# Fitting a minibinder to the face of a helix bundle

How does a small protein hold on to a surface where oily and aromatic side chains lie among charged ones? Covering the nonpolar groups releases ordered water, but a charge covered without a partner is costly, and every side chain has to fit the space available. Our target, a four-helix bundle protein from an unclassified Candidatus Saccharibacteria organism, poses this problem to a 70-residue minibinder.

Target sequence: MNISQIKAQKLEDRMMVFAVSCIDLARNTSKTAENKVILNQLVRAASSVGANYTEANNAISKLDFRNKLYIAKKEAEESRYWLRLLGMSNPEVETAELVNESTELLLILQKSVSTLKNGN

Starting binder: MELTEEEREVLARRFGERGSERYLVFAAYYRAFLNRNPGASIVRPEDFERFVEFVRRTEGDIPEAYREAL

The site is mostly helical, with target A33, E34, V37, I38 and Q41 in one stretch and Y81, W82, L85, M88 and S89 in another. The starting binder lays its helix 2 across both, with support from helix 3, the following loop and helix 4.

All structures here, and all verdicts on whether binding rises, falls or holds, are computed rather than measured. Each variant is made from the best design so far, the incumbent, and compared with it. Edits always refer to the binder.

## 1. L24→I

Binder L24, in helix 2, rests against target A33, E34 and V37. The L24→I substitution is predicted to reduce affinity sharply, and the starting design remains the incumbent.

The variant has no reliable modelled pose. Isoleucine is as large and oily as leucine, so shape is the likely issue: it branches at the β-carbon, crowding the backbone, and suits a helix less well.

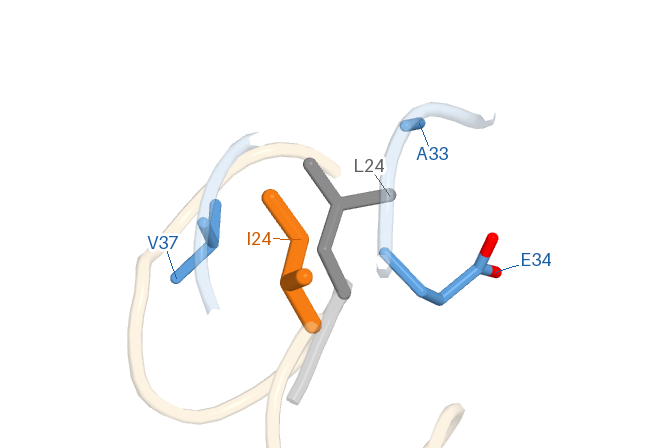
L24→I beside target A33, E34 and V37, with the old side chain gray, the new one orange and target residues blue. Dashes in these pictures mark polar contacts in a single prediction; the text counts only contacts that most of the models share.

## 2. Y29→M

Binder Y29, in helix 2, hydrogen-bonds to target Y81 and lies against both Y81 and L85. Y29→M yields a binder expected to grip the target more firmly, and it becomes the incumbent.

M29 keeps only the contact with L85. Elsewhere, binder R31 gains packing against target E34, binder D61 meets target Y81, and binder F54 replaces T58 against target M88. A flexible methionine may let the surfaces settle together better, which would outweigh the lost hydrogen bond.

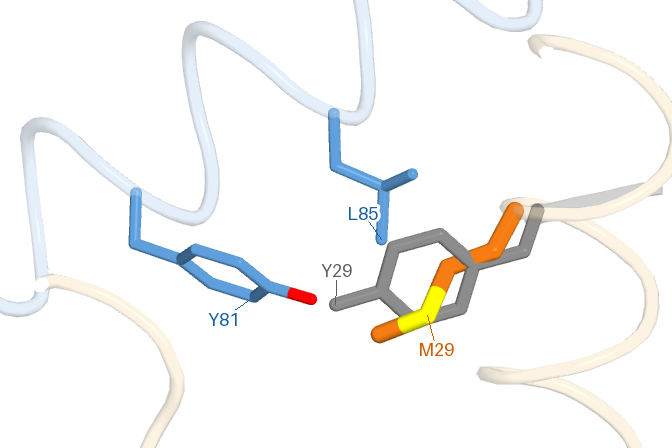
Y29→M with target Y81 and L85.

## 3. V25→D

Binder V25, in helix 2, sits against target W82. With V25→D, predicted binding is far down on the incumbent, and valine stays.

No dependable pose emerges. Aspartate probably pays heavily to shed its water beside an indole ring that cannot balance its charge.

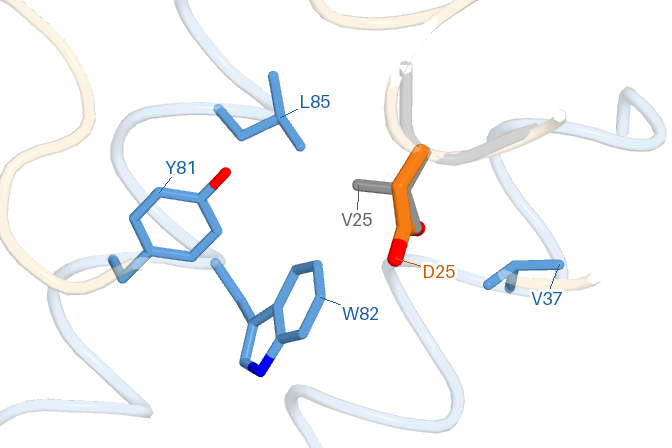
V25→D, laid onto the earlier design's pose, with target V37, Y81, W82 and L85.

## 4. L24→M and A32→T

In helix 2, binder L24 covers target A33, E34 and V37, while binder A32 meets target M88 and S89. Probably, this pair of edits leaves the binder holding the target much less tightly in the model, and neither is kept.

The complex cannot be placed with confidence. Methionine may fill leucine's space poorly, or β-branched threonine may crowd a spot that suits alanine; we cannot separate the two.

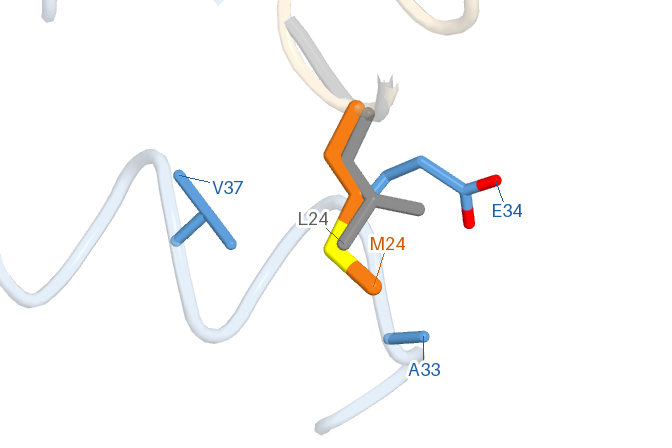
L24→M with target A33, E34 and V37.

## 5. V25→L

Here binder V25, the neighbour of target W82, grows by one carbon. Under the V25→L variant, interaction with the target is predicted to be disfavoured, so the incumbent stands.

L25 still touches W82, but binder A28 loses target L85, binder P63 loses target E78, and the salt bridge from binder D61 to target R80 disappears. The longer side chain may prop the surfaces apart. Together with the aspartate result, this suggests a position that needs something both nonpolar and compact.

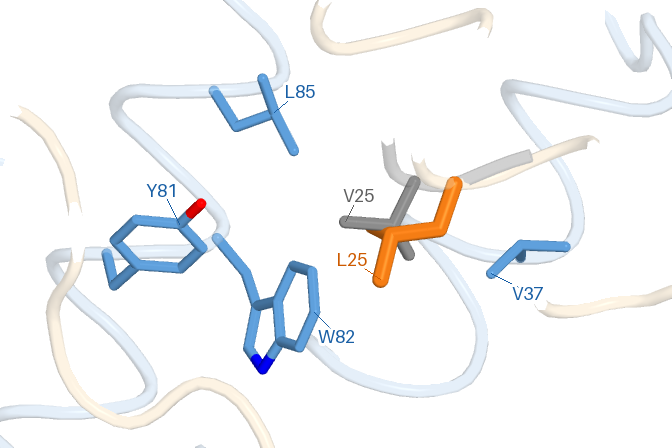
V25→L with target V37, Y81, W82 and L85.

## 6. P63→S

Binder P63, in the loop before helix 4, nestles against target E78, Y81 and W82. The P63→S substitution lowers predicted affinity and is dropped.

S63 makes no lasting contact. Binder D61 also loses target R80 and Y81, and binder Y66 loses target W82. Proline offers aromatic rings a nonpolar surface and restrains the backbone, so it plausibly positions this whole segment.

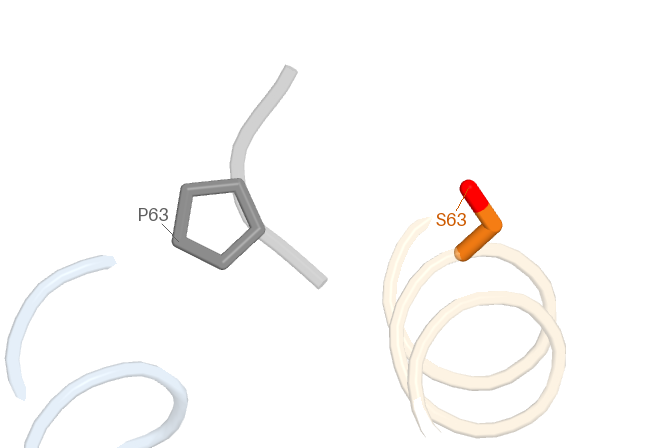
P63→S, with the old binder laid onto the new pose and no target residue near enough to draw.

## 7. A28→L

Binder A28, midway along helix 2, touches target L85. A28→L gives a binder computed to grip far less firmly than the incumbent, and alanine is retained.

L28 reaches target E34, I38, L85 and S89, while binder R31 loses its packing against E34. More contacts need not mean a better fit: the leucine probably wedges into a gap too tight for it.

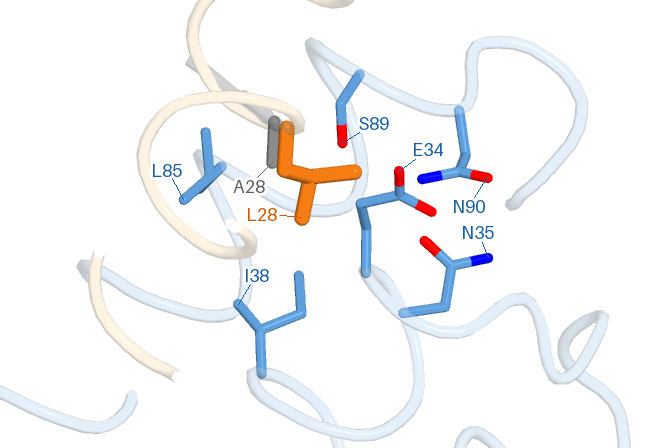
A28→L with target E34, N35, I38, L85, S89 and N90.

## 8. L3→F and I62→G

Binder L3, near the N-terminus, has no consistent target contact; binder I62, in the loop after helix 3, leans on target Y81. With both edits, modelled binding is up, and the pair enters the incumbent.

F3 only grazes target E34, G62 only grazes Y81, and binder R31 loses packing against E34. These contacts do not explain the gain. Glycine might relax the loop, but this variant alone cannot assign credit.

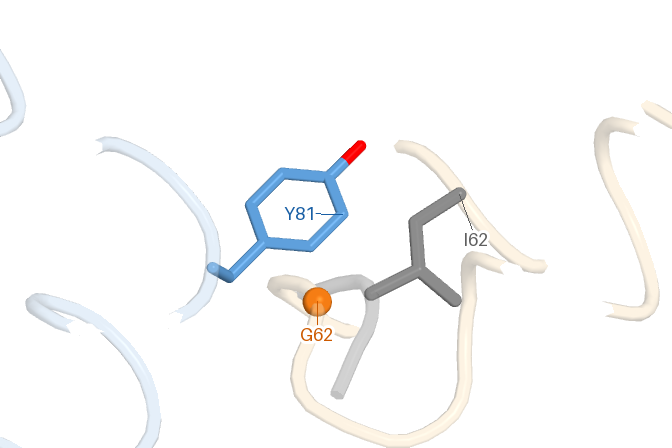
I62→G with target Y81.

## 9. A27→V and N35→Q

In helix 2, binder A27 lies against target E34. Binder N35 hydrogen-bonds to the backbone of target M88 and touches target P91. The two edits probably loosen binding, according to the prediction, and both are discarded.

V27 still meets E34, as binder A28 now does too. Q35 keeps P91 but loses the hydrogen bond. Its extra methylene may carry the amide past its partner, although valine's poorer fit to a helix could also contribute.

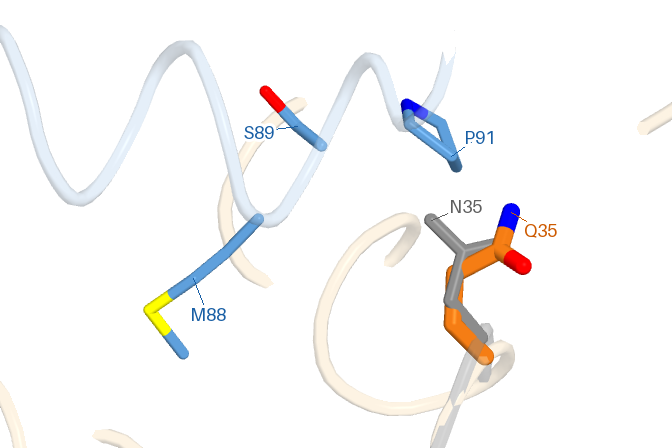
N35→Q with target M88, S89 and P91.

## 10. E59→F

Binder E59, in helix 3, just brushes target Y81. Under E59→F, interaction is predicted to be strongly favoured, and this variant takes over as incumbent.

F59 lies against target Y81, L85 and M88. An aromatic ring now covers a nonpolar patch that a carboxylate was ill suited to use. That burial appears to more than repay the loss of the salt bridge from binder D61 to target R80 and of the contact between binder P63 and target W82.

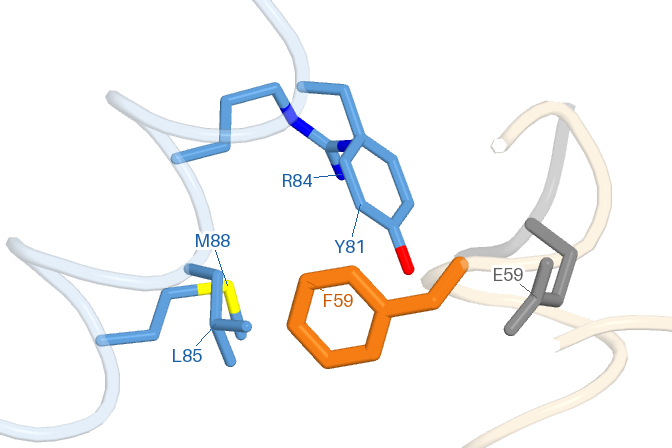
E59→F with target Y81, R84, L85 and M88.

## 11. E21→M and M29→Y

In helix 2, binder E21 touches target V37, and binder M29 touches target L85. The double substitution is expected to reduce affinity, leaving the incumbent in place.

M21 meets target V37 and Q41, and Y29 regains its hydrogen bond to target Y81 while keeping L85. The result agrees with the preference for methionine in variant 2, though the edit at position 21 may share responsibility.

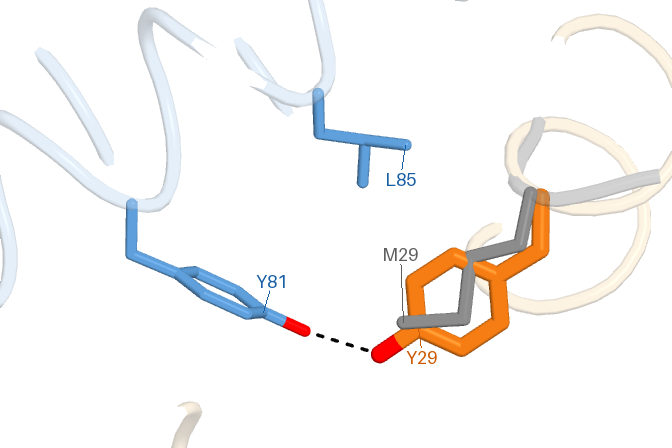
M29→Y with target Y81 and L85.

## 12. F54→N

Binder F54, in helix 3, rests on target M88. F54→N yields a binder with a weaker predicted grip, so phenylalanine stays.

N54 has no persistent contact with the target. Methionine's thioether pairs well with aromatic rings, and a short polar amide presumably offers neither the reach nor the surface.

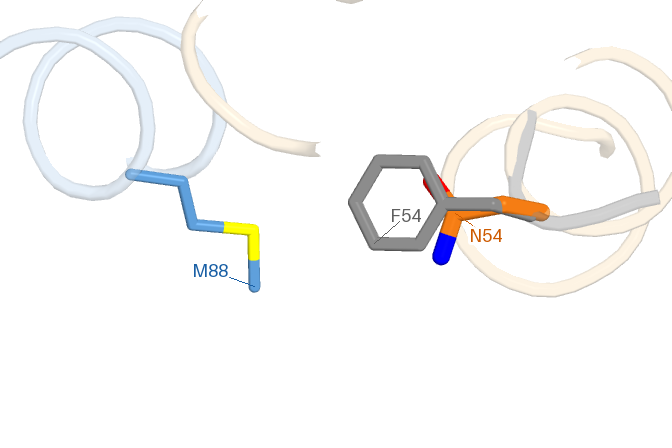
F54→N with target M88.

## 13. V25→L and A27→K

Binder V25 contacts target W82, and binder A27 contacts target E34. With these two helix 2 edits, computed binding is far down, and neither is carried forward.

L25 touches target V37 and W82. K27 lies along E34 and forms a salt bridge with it, and binder A28 also meets E34. Leucine at 25 was already unfavourable in an earlier background, so lysine's share is uncertain. Its salt bridge does not rescue the pair, perhaps because exposed ion pairs compete with water.

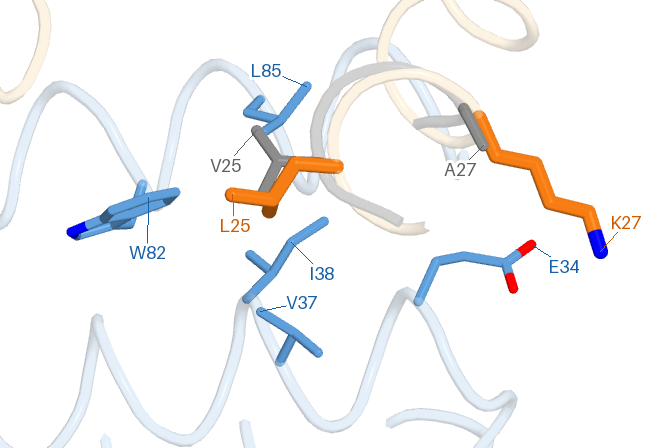
V25→L and A27→K with target E34, V37, I38, W82 and L85.

## 14. L24→F

We return to binder L24 and its neighbours, target A33, E34 and V37. By prediction, L24→F probably leaves the binder holding about as tightly, and the incumbent keeps leucine.

F24 covers the same residues. There is evidently room for a ring, so bulk is unlikely to be what hurt isoleucine. Leucine and phenylalanine both branch at the γ-carbon, unlike isoleucine or methionine, and that shape may suit this patch.

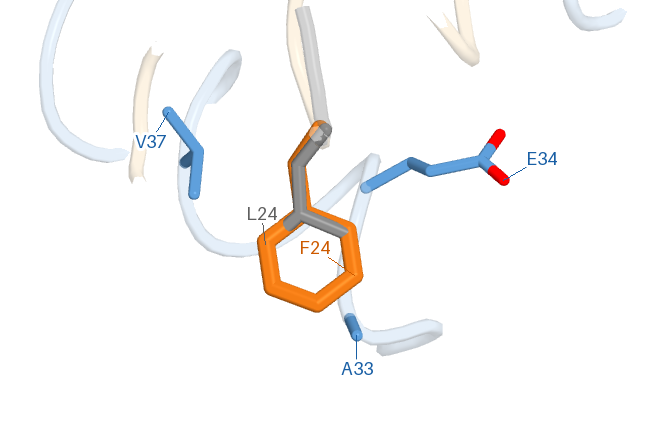
L24→F with target A33, E34 and V37.

## 15. A28→R

Binder A28 presents only a methyl group to target L85. Under A28→R, interaction is expected to be strongly disfavoured, and the edit is set aside.

The model finds no convincing pose. Although target E34 is nearby, arginine probably meets the same shortage of space as leucine, with a charge to bury as well.

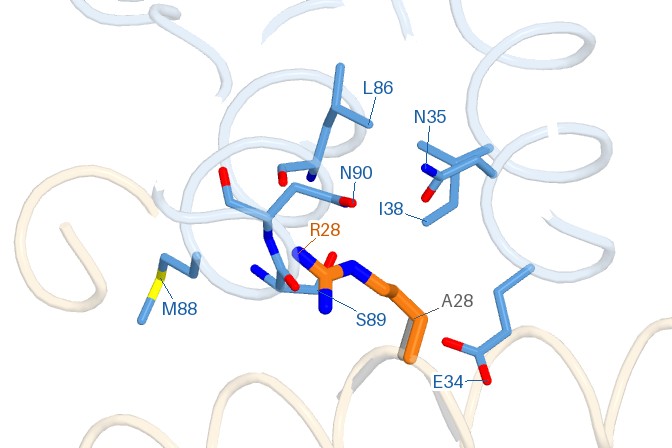
A28→R, laid onto the earlier design's pose, with target E34, N35, I38, L86, M88, S89 and N90.

## 16. A28→K and D61→T

Binder A28 sits on target L85, while binder D61, in the loop, lightly touches target Y81 and R84. These substitutions greatly reduce predicted affinity, and the incumbent is unchanged.

The pose is too uncertain to read contacts from. Lysine fits the pattern of large residues faring badly at 28, but the effect of T61 cannot be isolated.

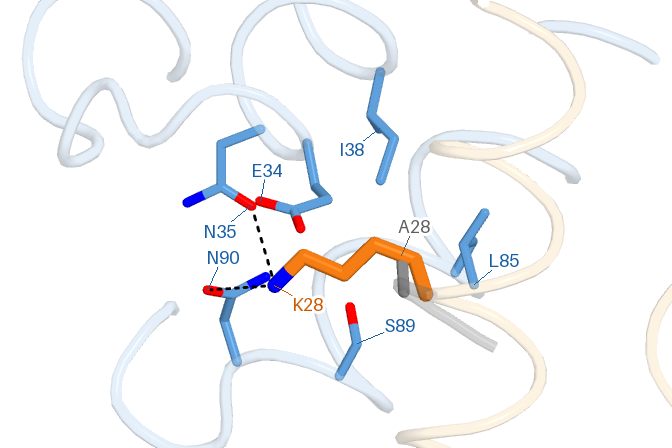
A28→K with target E34, N35, I38, L85, S89 and N90.

## 17. G62→I

Binder G62 makes only glancing contact with target Y81. G62→I yields a binder modelled to grip less firmly, so glycine remains.

I62 lies against Y81 again, and binder P63 regains target W82, so the contacts do not account for the decline. This single reversal supports glycine as a contributor in variant 8, perhaps because it permits a loop conformation that isoleucine resists.

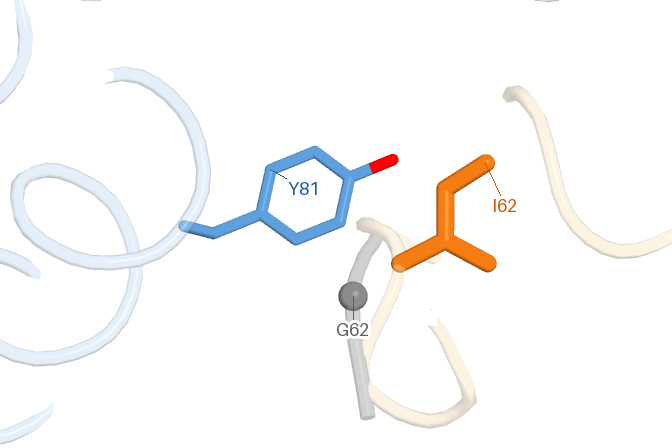
G62→I with target Y81.

## What this target wants

The best design is variant 10, carrying L3→F, Y29→M, E59→F and I62→G. It has a confidently modelled interface and is predicted to bind far better than the starting design.

Final binder: MEFTEEEREVLARRFGERGSERYLVFAAMYRAFLNRNPGASIVRPEDFERFVEFVRRTFGDGPEAYREAL

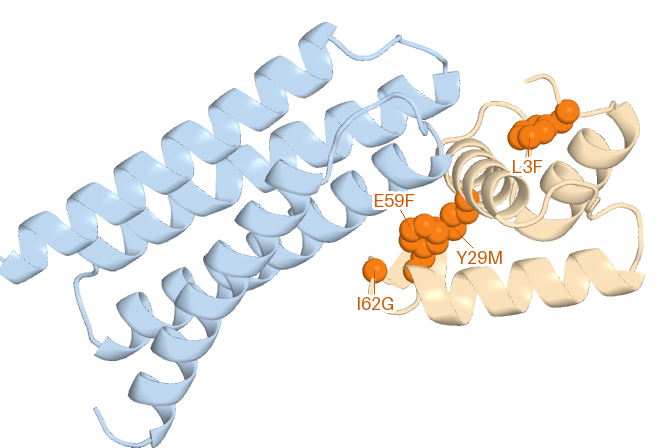
The final complex, with the target pale blue, the binder pale orange and side chains that differ from the start as orange spheres.

The predictions favour nonpolar cover for target Y81, W82, L85 and M88. On helix 2, that means compact valine at binder position 25, alanine at 28 and methionine rather than tyrosine at 29, with leucine or phenylalanine at 24 over target A33, E34 and V37. On helix 3, they favour phenylalanine at 54 and especially at 59, where a single ring spans Y81, L85 and M88. In the following loop, they favour glycine at 62 and proline at 63.

Polar links complete the modelled interface: binder R31 pairs with target E34, binder N35 bonds to the backbone of target M88, and binder T58 makes a backbone hydrogen bond with target R84. None was edited alone, so their individual worth is unknown, as is that of binder F3.

The predictions argue against β-branched isoleucine at 24, a negative charge or extra length at 25, bulk at 28, and small polar replacements at 54 or 63. Above all, they favour a close nonpolar fit over simply adding contacts, hydrogen bonds or salt bridges.